# Recognition of a bacterial RNA methyltransferase by a minibinder

The target is ribosomal RNA large subunit methyltransferase H from Helicobacter acinonychis. Its site is largely helical, with an adjoining strand and loop, and mixes hydrophobic, amide and charged side chains.

Target sequence: MRCVVYSIAKSSPLELVKIYQKQCKQFGCELELVDLFPKNIANAQKISKELAQKSYSLAFEPYLNPKAINIALHPKAERGDSFAFSKMLENYLNINFFIAGAYGFEEKFLKDCQAWSLSEMTFSHEVAKIVLCEQIYRALSIIFRHPYHK

Starting binder sequence: HHHHLSKEQQAKALLGYIRLLREMVREMKKKGSSNDEIYAVLEDMAEAKDELEELLEEMKEDGGYSEDFIEELEEELEELSYDQ

Predicted structure:
Amino acid sequence: MRCVVYSIAKSSPLELVKIYQKQCKQFGCELELVDLFPKNIANAQKISKELAQKSYSLAFEPYLNPKAINIALHPKAERGDSFAFSKMLENYLNINFFIAGAYGFEEKFLKDCQAWSLSEMTFSHEVAKIVLCEQIYRALSIIFRHPYHK
Amino acid sequence: HHHHLSKEQQAKALLGYIRLLREMVREMKKKGSSNDEIYAVLEDMAEAKDELEELLEEMKEDGGYSEDFIEELEEELEELSYDQ
């Protein structure tokens, strides 16, 4: 199993990411965080929401995989508990997450993804990545534990 | 690695980027951005066009890529260069 988190960012919080990478690897999952910072993003964001969103889509589109589940983290999308999240992931060998910049996703890009919400509350990009990593780890714990009655 | 894209994927990404920069210039002109700001984006666009041309030549030399795909991208790149 391979899980990649693509985000519009210059960096990730490496120390906490390494902890989650080690924890996920114990379940046979390679967790990777990929920071994408498209050229001219500041200019696009200064000009319009639409150009900002297109700039994010350009960075992400090469990584869309039709044989993977491609999940866009969208605050207005469907939410669920760790069990619901685990059900979404459990049948895929390749899992991609996308975290847009401040202006959110282009609607066209969302149509190529499964949408999911981590919370109604707003997180910074760095905090959102950590919350996502924790939720991935919890989902793997559910997937690789056999559900038994006593 | 996350940036291990195929040359075909890189070429498509570069073409999309050139289109984005063209749209940015159009919007900057409508909003009255300074000539210096517009020129900076035009320089970035020229660099991206040069990079795509080099990549397409590499793909021709390497072989194993569709000639129709390369020709299509060359035609689209020419169209973008005609639009001033």

The 84-residue binder meets the site mainly through its first helix, helped by its N-terminal loop and second helix. All structures and changes in binding described here are predictions, not measurements. Each candidate is made from, and compared with, the best design so far.

## 1. Leu5Glu

Leu5, in the binder's N-terminal loop, rests against the target's Pro62 and Tyr63. With glutamate there, the design is less likely to bind, by the model. No reliable placement emerges, plausibly because a carboxylate is poorly suited to covering these rings.

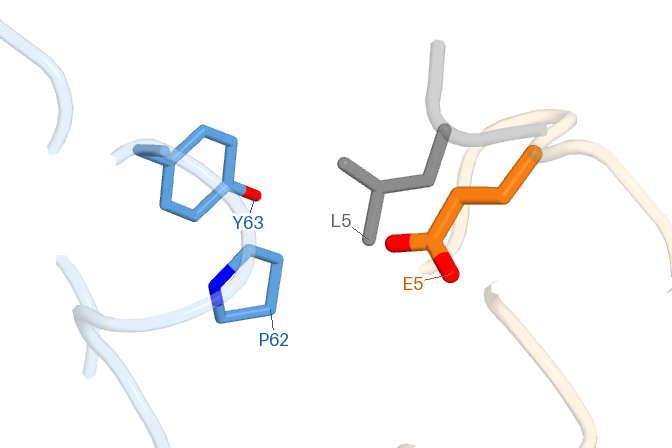
Leu5Glu beside target Pro62 and Tyr63, with the old side chain gray, the new one orange and target residues blue. Dashes in these pictures mark polar contacts in a single prediction; the description keeps to bonds found in a majority of the models.

## 2. His2Phe

The binder's His2 lies against Val34 on a target strand. Phenylalanine is predicted to impair binding. It finds no lasting contact, and binder Tyr17 loses its hydrogen bond to target Asn40, suggesting a shift that extends beyond the loop.

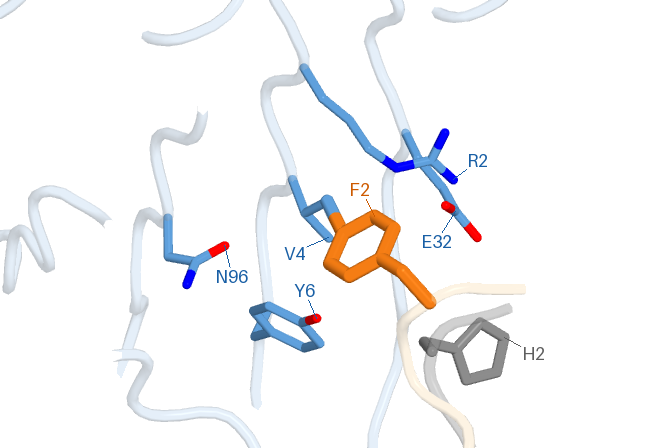
His2Phe near target Val4, Tyr6, Glu32 and Val34, with the old binder superposed on the new pose.

## 3. Lys31Gln + Asp44Asn

Binder Lys31 hydrogen-bonds to the backbone of target Ile47, and binder Asp44, in the second helix, to target Asn40. The pair outperforms in silico and is carried forward. Gln31 keeps the backbone bond, Asn44 only grazes Asn40, and the salt bridge from binder Glu47 to target Lys39 lapses. These contacts do not explain the gain, and neither substitution can be credited alone.

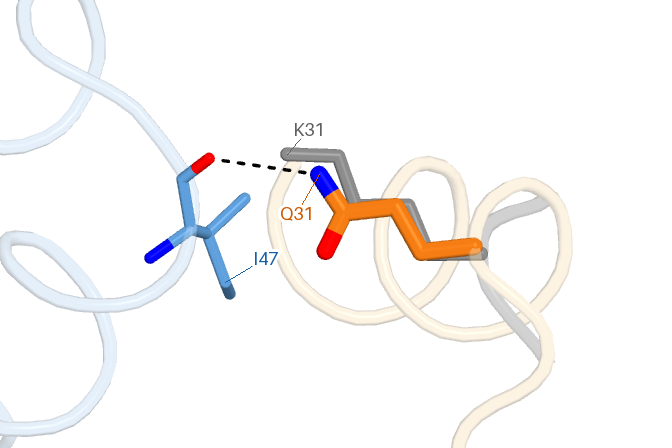
Lys31Gln beside target Ile47.

## 4. Ala13Leu

Ala13, in the binder's first helix, has no persistent contact with the target. The leucine variant is predicted to bind far more weakly. The model cannot place it with confidence; the larger side chain may be hard to accommodate in this design.

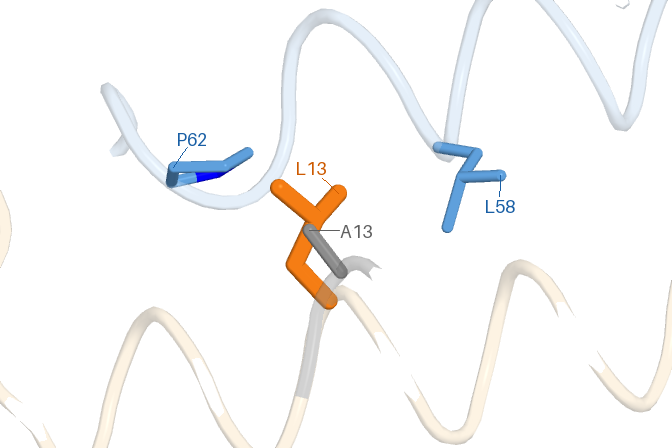
Ala13Leu near target Leu58 and Pro62.

## 5. Leu21Met

The binder's Leu21 leans on target Asn40. Methionine is predicted to be tolerated, without benefit, and is not kept. It loses that contact, as does binder Met24, while binder Tyr17 loses its bond to Asn40. Leucine's contact therefore seems to contribute little.

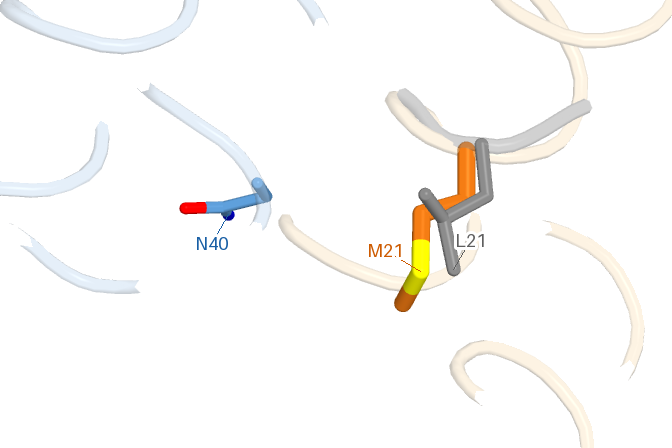
Leu21Met near target Asn40.

## 6. His1Thr + Leu21Gln

Binder His1 has no regular partner, while Leu21 touches target Asn40. This candidate underperforms in silico. Thr1 stays free, Gln21 merely brushes Asn40, and the binder's Tyr17 bond and Met24 contact to that residue disappear. A looser fit around Asn40 may contribute, but the substitutions cannot be separated.

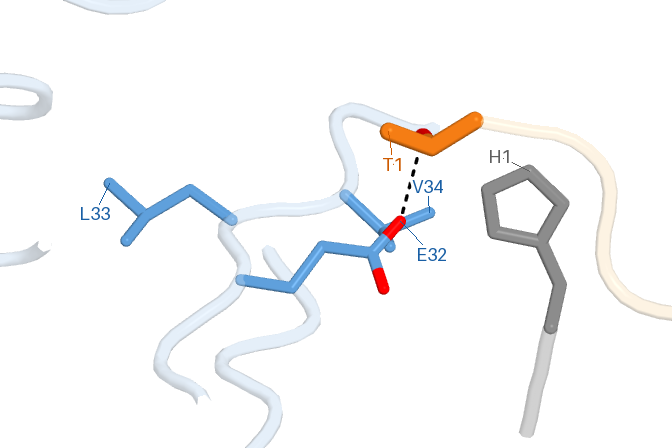
His1Thr near target Glu32, Leu33 and Val34, with the old binder superposed on the new pose.

## 7. His3Tyr + Glu27Asp

Binder His3 contacts target Val34 and Tyr63, and binder Glu27 lies across target Ile47 and Leu51. Together the substitutions are predicted to be severely damaging, and no dependable pose results. Aspartate offers less aliphatic surface and favors helices less than glutamate, while tyrosine may crowd the loop; either could be responsible.

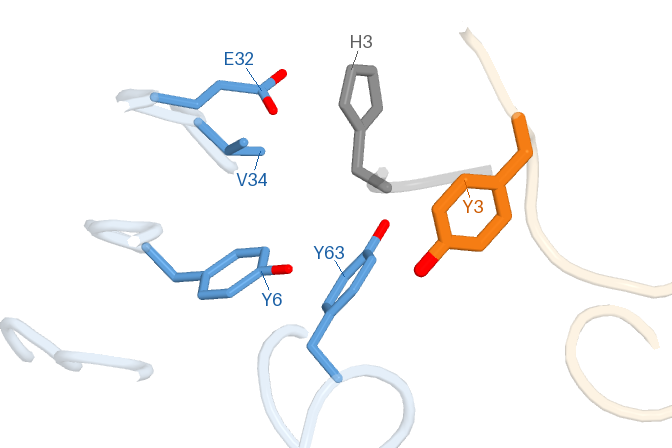
His3Tyr near target Tyr6, Glu32, Val34 and Tyr63, with the variant superposed on the earlier design's pose.

## 8. Leu21Tyr

The binder's Leu21 offers target Asn40 only a nonpolar contact. With tyrosine, the design is predicted to bind more tightly and becomes the best design so far. Tyr21 both lies against Asn40 and hydrogen-bonds to its backbone, a combination not seen with leucine, methionine or glutamine and a likely source of the gain. Nearby, binder Tyr17 gives up target Lys39 and its own Asn40 bond to settle against Pro38 and Asn40.

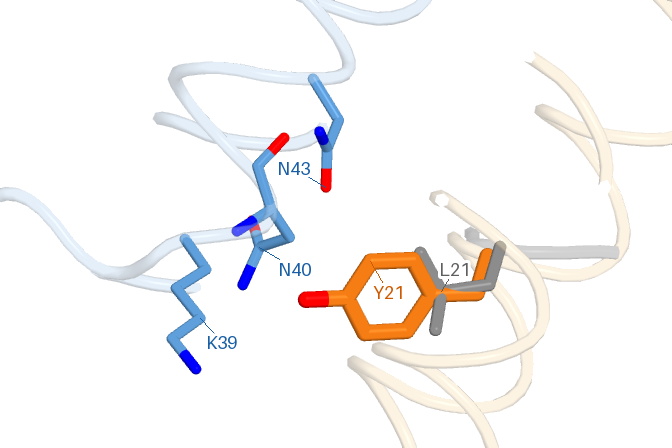
Leu21Tyr beside target Lys39, Asn40 and Asn43.

## 9. Tyr17Phe

Binder Tyr17 now touches target Pro38, Asn40 and Leu58. Phenylalanine is predicted to be neutral, and tyrosine stays. The ring keeps the same partners, so the hydroxyl appears dispensable in this arrangement.

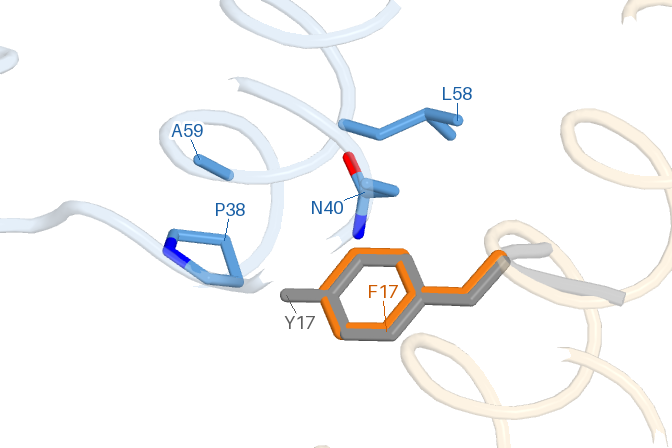
Tyr17Phe among target Pro38, Asn40, Leu58 and Ala59.

## 10. Glu27Phe + Glu47Tyr

Binder Glu27 covers target Ile47 and Leu51, and binder Glu47 again forms a salt bridge with target Lys39. The candidate is much less likely to bind, by the model. Phe27 keeps its neighbors and adds target Ser48, but Tyr47 scarcely reaches Lys39, and binder Gln31 loses its backbone bond. The lost polar contacts may outweigh the added surface, though neither substitution is tested alone.

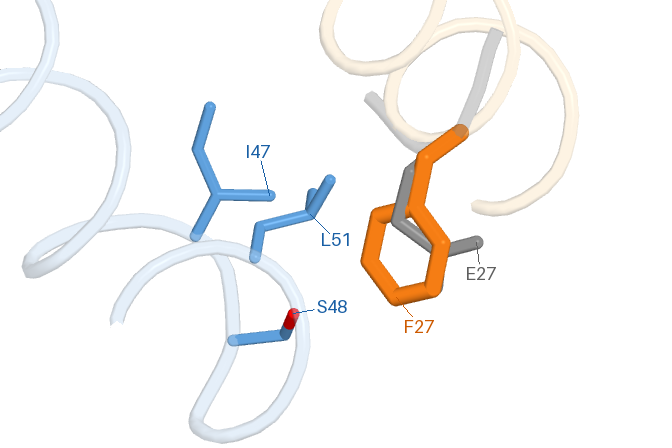
Glu27Phe beside target Ile47, Ser48 and Leu51.

## 11. Leu5Phe

The binder's Leu5 still sits against target Pro62 and Tyr63. Phenylalanine is predicted to impair binding greatly. It touches the same residues, yet binder Tyr21 loses its bond to the target's Asn40 backbone and binder Tyr17 leaves target Pro38. The bulkier ring probably displaces the helix; taken with Leu5Glu, this suggests that both size and hydrophobicity matter here.

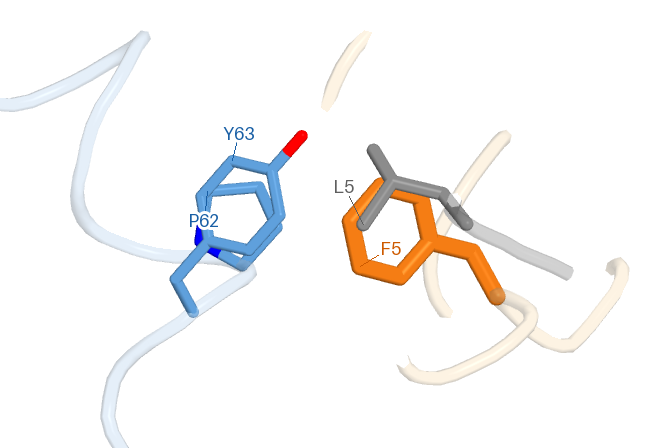
Leu5Phe beside target Pro62 and Tyr63.

## 12. Glu23Val

Binder Glu23 pairs with target Lys54 in a salt bridge. Valine leaves predicted binding about the same and is not adopted. It contacts target Leu51 instead, so a hydrophobic contact may offset the lost charge pair.

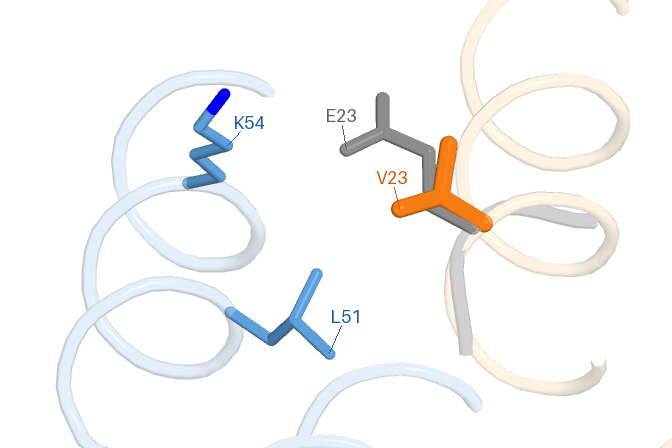
Glu23Val near target Leu51 and Lys54.

## 13. Met28Leu

The binder's Met28 rests on target Ile47. Leucine is predicted to be tolerated but no better, so methionine remains. The contact persists, as expected for a nonpolar side chain of similar size.

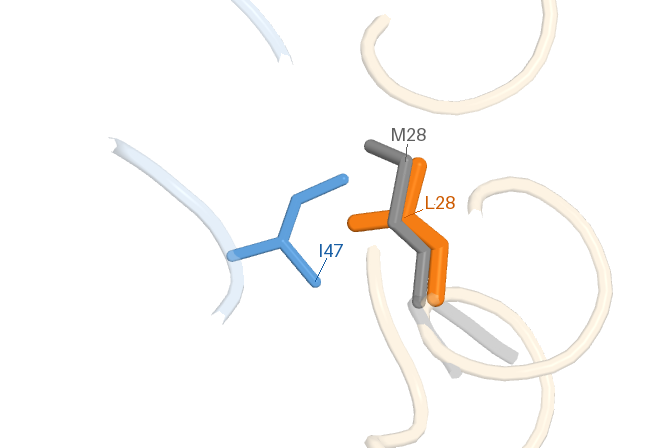
Met28Leu beside target Ile47.

## 14. Ala13Leu

Binder Ala13 still makes no lasting contact with the target. In this background leucine is predicted to be advantageous, and it is carried forward. Leu13 nestles against target Leu58 and Pro62, presumably burying surface that alanine cannot reach. The only sequence difference from candidate 4 is Tyr21, which may seat the helix so that leucine fits. A substitution's effect can thus reverse with its context.

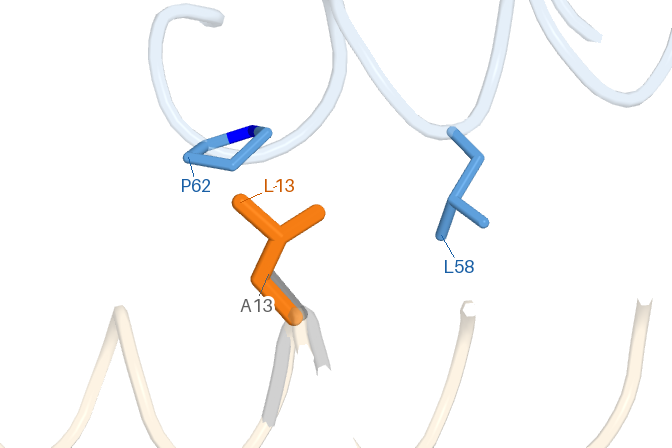
Ala13Leu beside target Leu58 and Pro62.

## 15. His1Ser

His1, at the binder's tip, holds no stable contact. Serine makes no appreciable difference in silico and is not retained. It only skims target Leu36 and Tyr63, consistent with a mobile chain end.

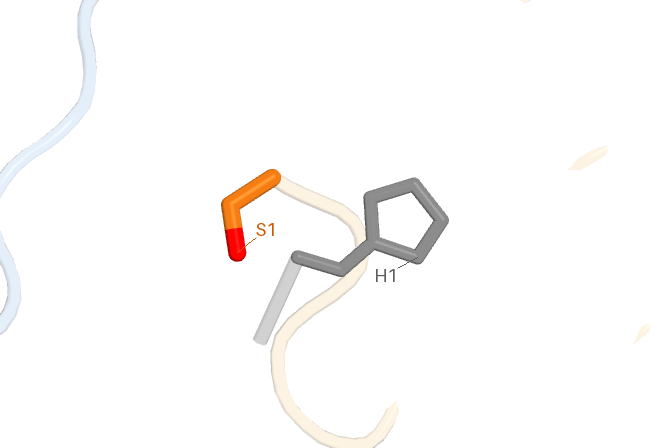
His1Ser, with no target residue close enough to be drawn.

## 16. His2Tyr + Lys30Arg

Neither His2 nor Lys30 of the binder consistently touches the target in the best design so far. The pair is predicted to be neutral and is set aside. Tyr2 glances off target Tyr63 and Arg30 stays free, so both appear peripheral.

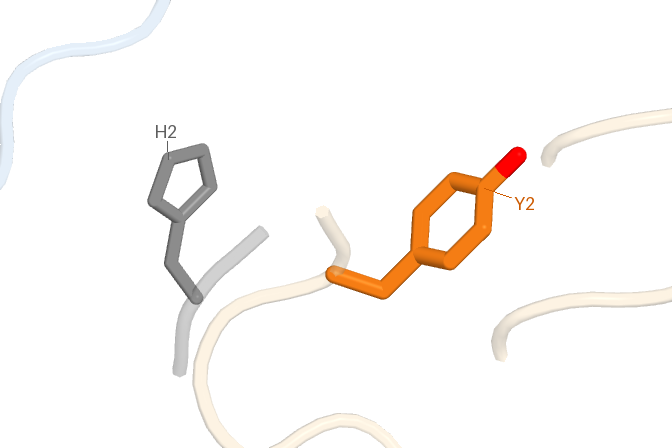
His2Tyr, with the old binder superposed on the new pose and no target residue close enough to be drawn.

## 17. Met28Ile

Binder Met28 contacts target Ile47. With isoleucine, the design is about as likely to bind, by the model, and methionine stays. Like leucine, isoleucine preserves the contact, suggesting that exact shape matters little here.

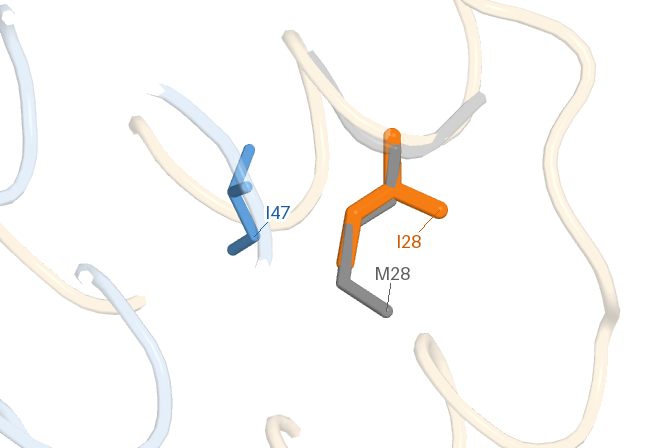
Met28Ile beside target Ile47.

## 18. Tyr17Arg

The binder's Tyr17 spans target Pro38, Asn40 and Leu58. Arginine is predicted to be tolerated, with no gain, and is not kept. It retains only Leu58, and binder Leu13 loses target Pro62. The contacts do not explain why this costs so little, but a ring is apparently not essential.

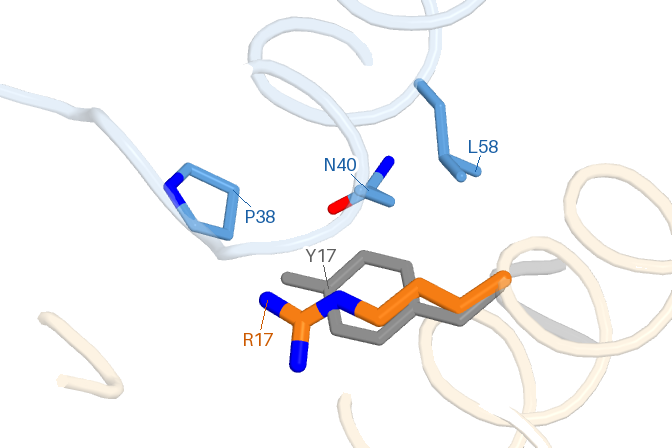
Tyr17Arg near target Pro38, Asn40 and Leu58.

## The resulting design

The best design overall is candidate 14, carrying Ala13Leu + Leu21Tyr + Lys31Gln + Asp44Asn. It is predicted to bind far more tightly than the starting design, and its interface is modelled with confidence.

Final binder sequence: HHHHLSKEQQAKLLLGYIRLYREMVREMKKQGSSNDEIYAVLENMAEAKDELEELLEEMKEDGGYSEDFIEELEEELEELSYDQ

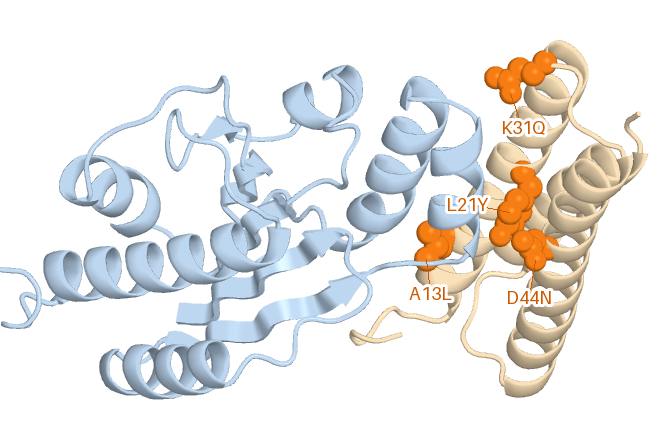
The whole final complex, with the target pale blue, the binder pale orange and side chains that differ from the start as orange spheres.

## What the target wants from a binder

The predictions favor a helix that covers the target's nonpolar patches and bonds to its exposed backbone. Binder Leu5 suits target Pro62 and Tyr63, and binder Tyr21 supplies both packing and a hydrogen bond at target Asn40. With Tyr21 present, leucine is favored at binder position 13, against target Leu58 and Pro62. Binder Leu20 and Met24, never varied, fill the middle of the interface, both touching target Asn40 and reaching Leu58 and Ile47 respectively.

Among the polar contacts, the binder's Gln31 bonds to the target's Ile47 backbone and its Asn44 to target Asn43; these two are favored only as a pair. Binder His3, which bonds to target Glu32, Glu27, which covers target Ile47 and Leu51, and Glu47, which pairs with target Lys39, are best retained, although they were changed only in combination.

The model allows more freedom elsewhere in the binder: tyrosine, phenylalanine or arginine at 17, glutamate or valine at 23, and methionine, leucine or isoleucine at 28. It disfavors glutamate or phenylalanine at 5, phenylalanine at 2 in the starting design, and leucine at 13 while position 21 is still leucine.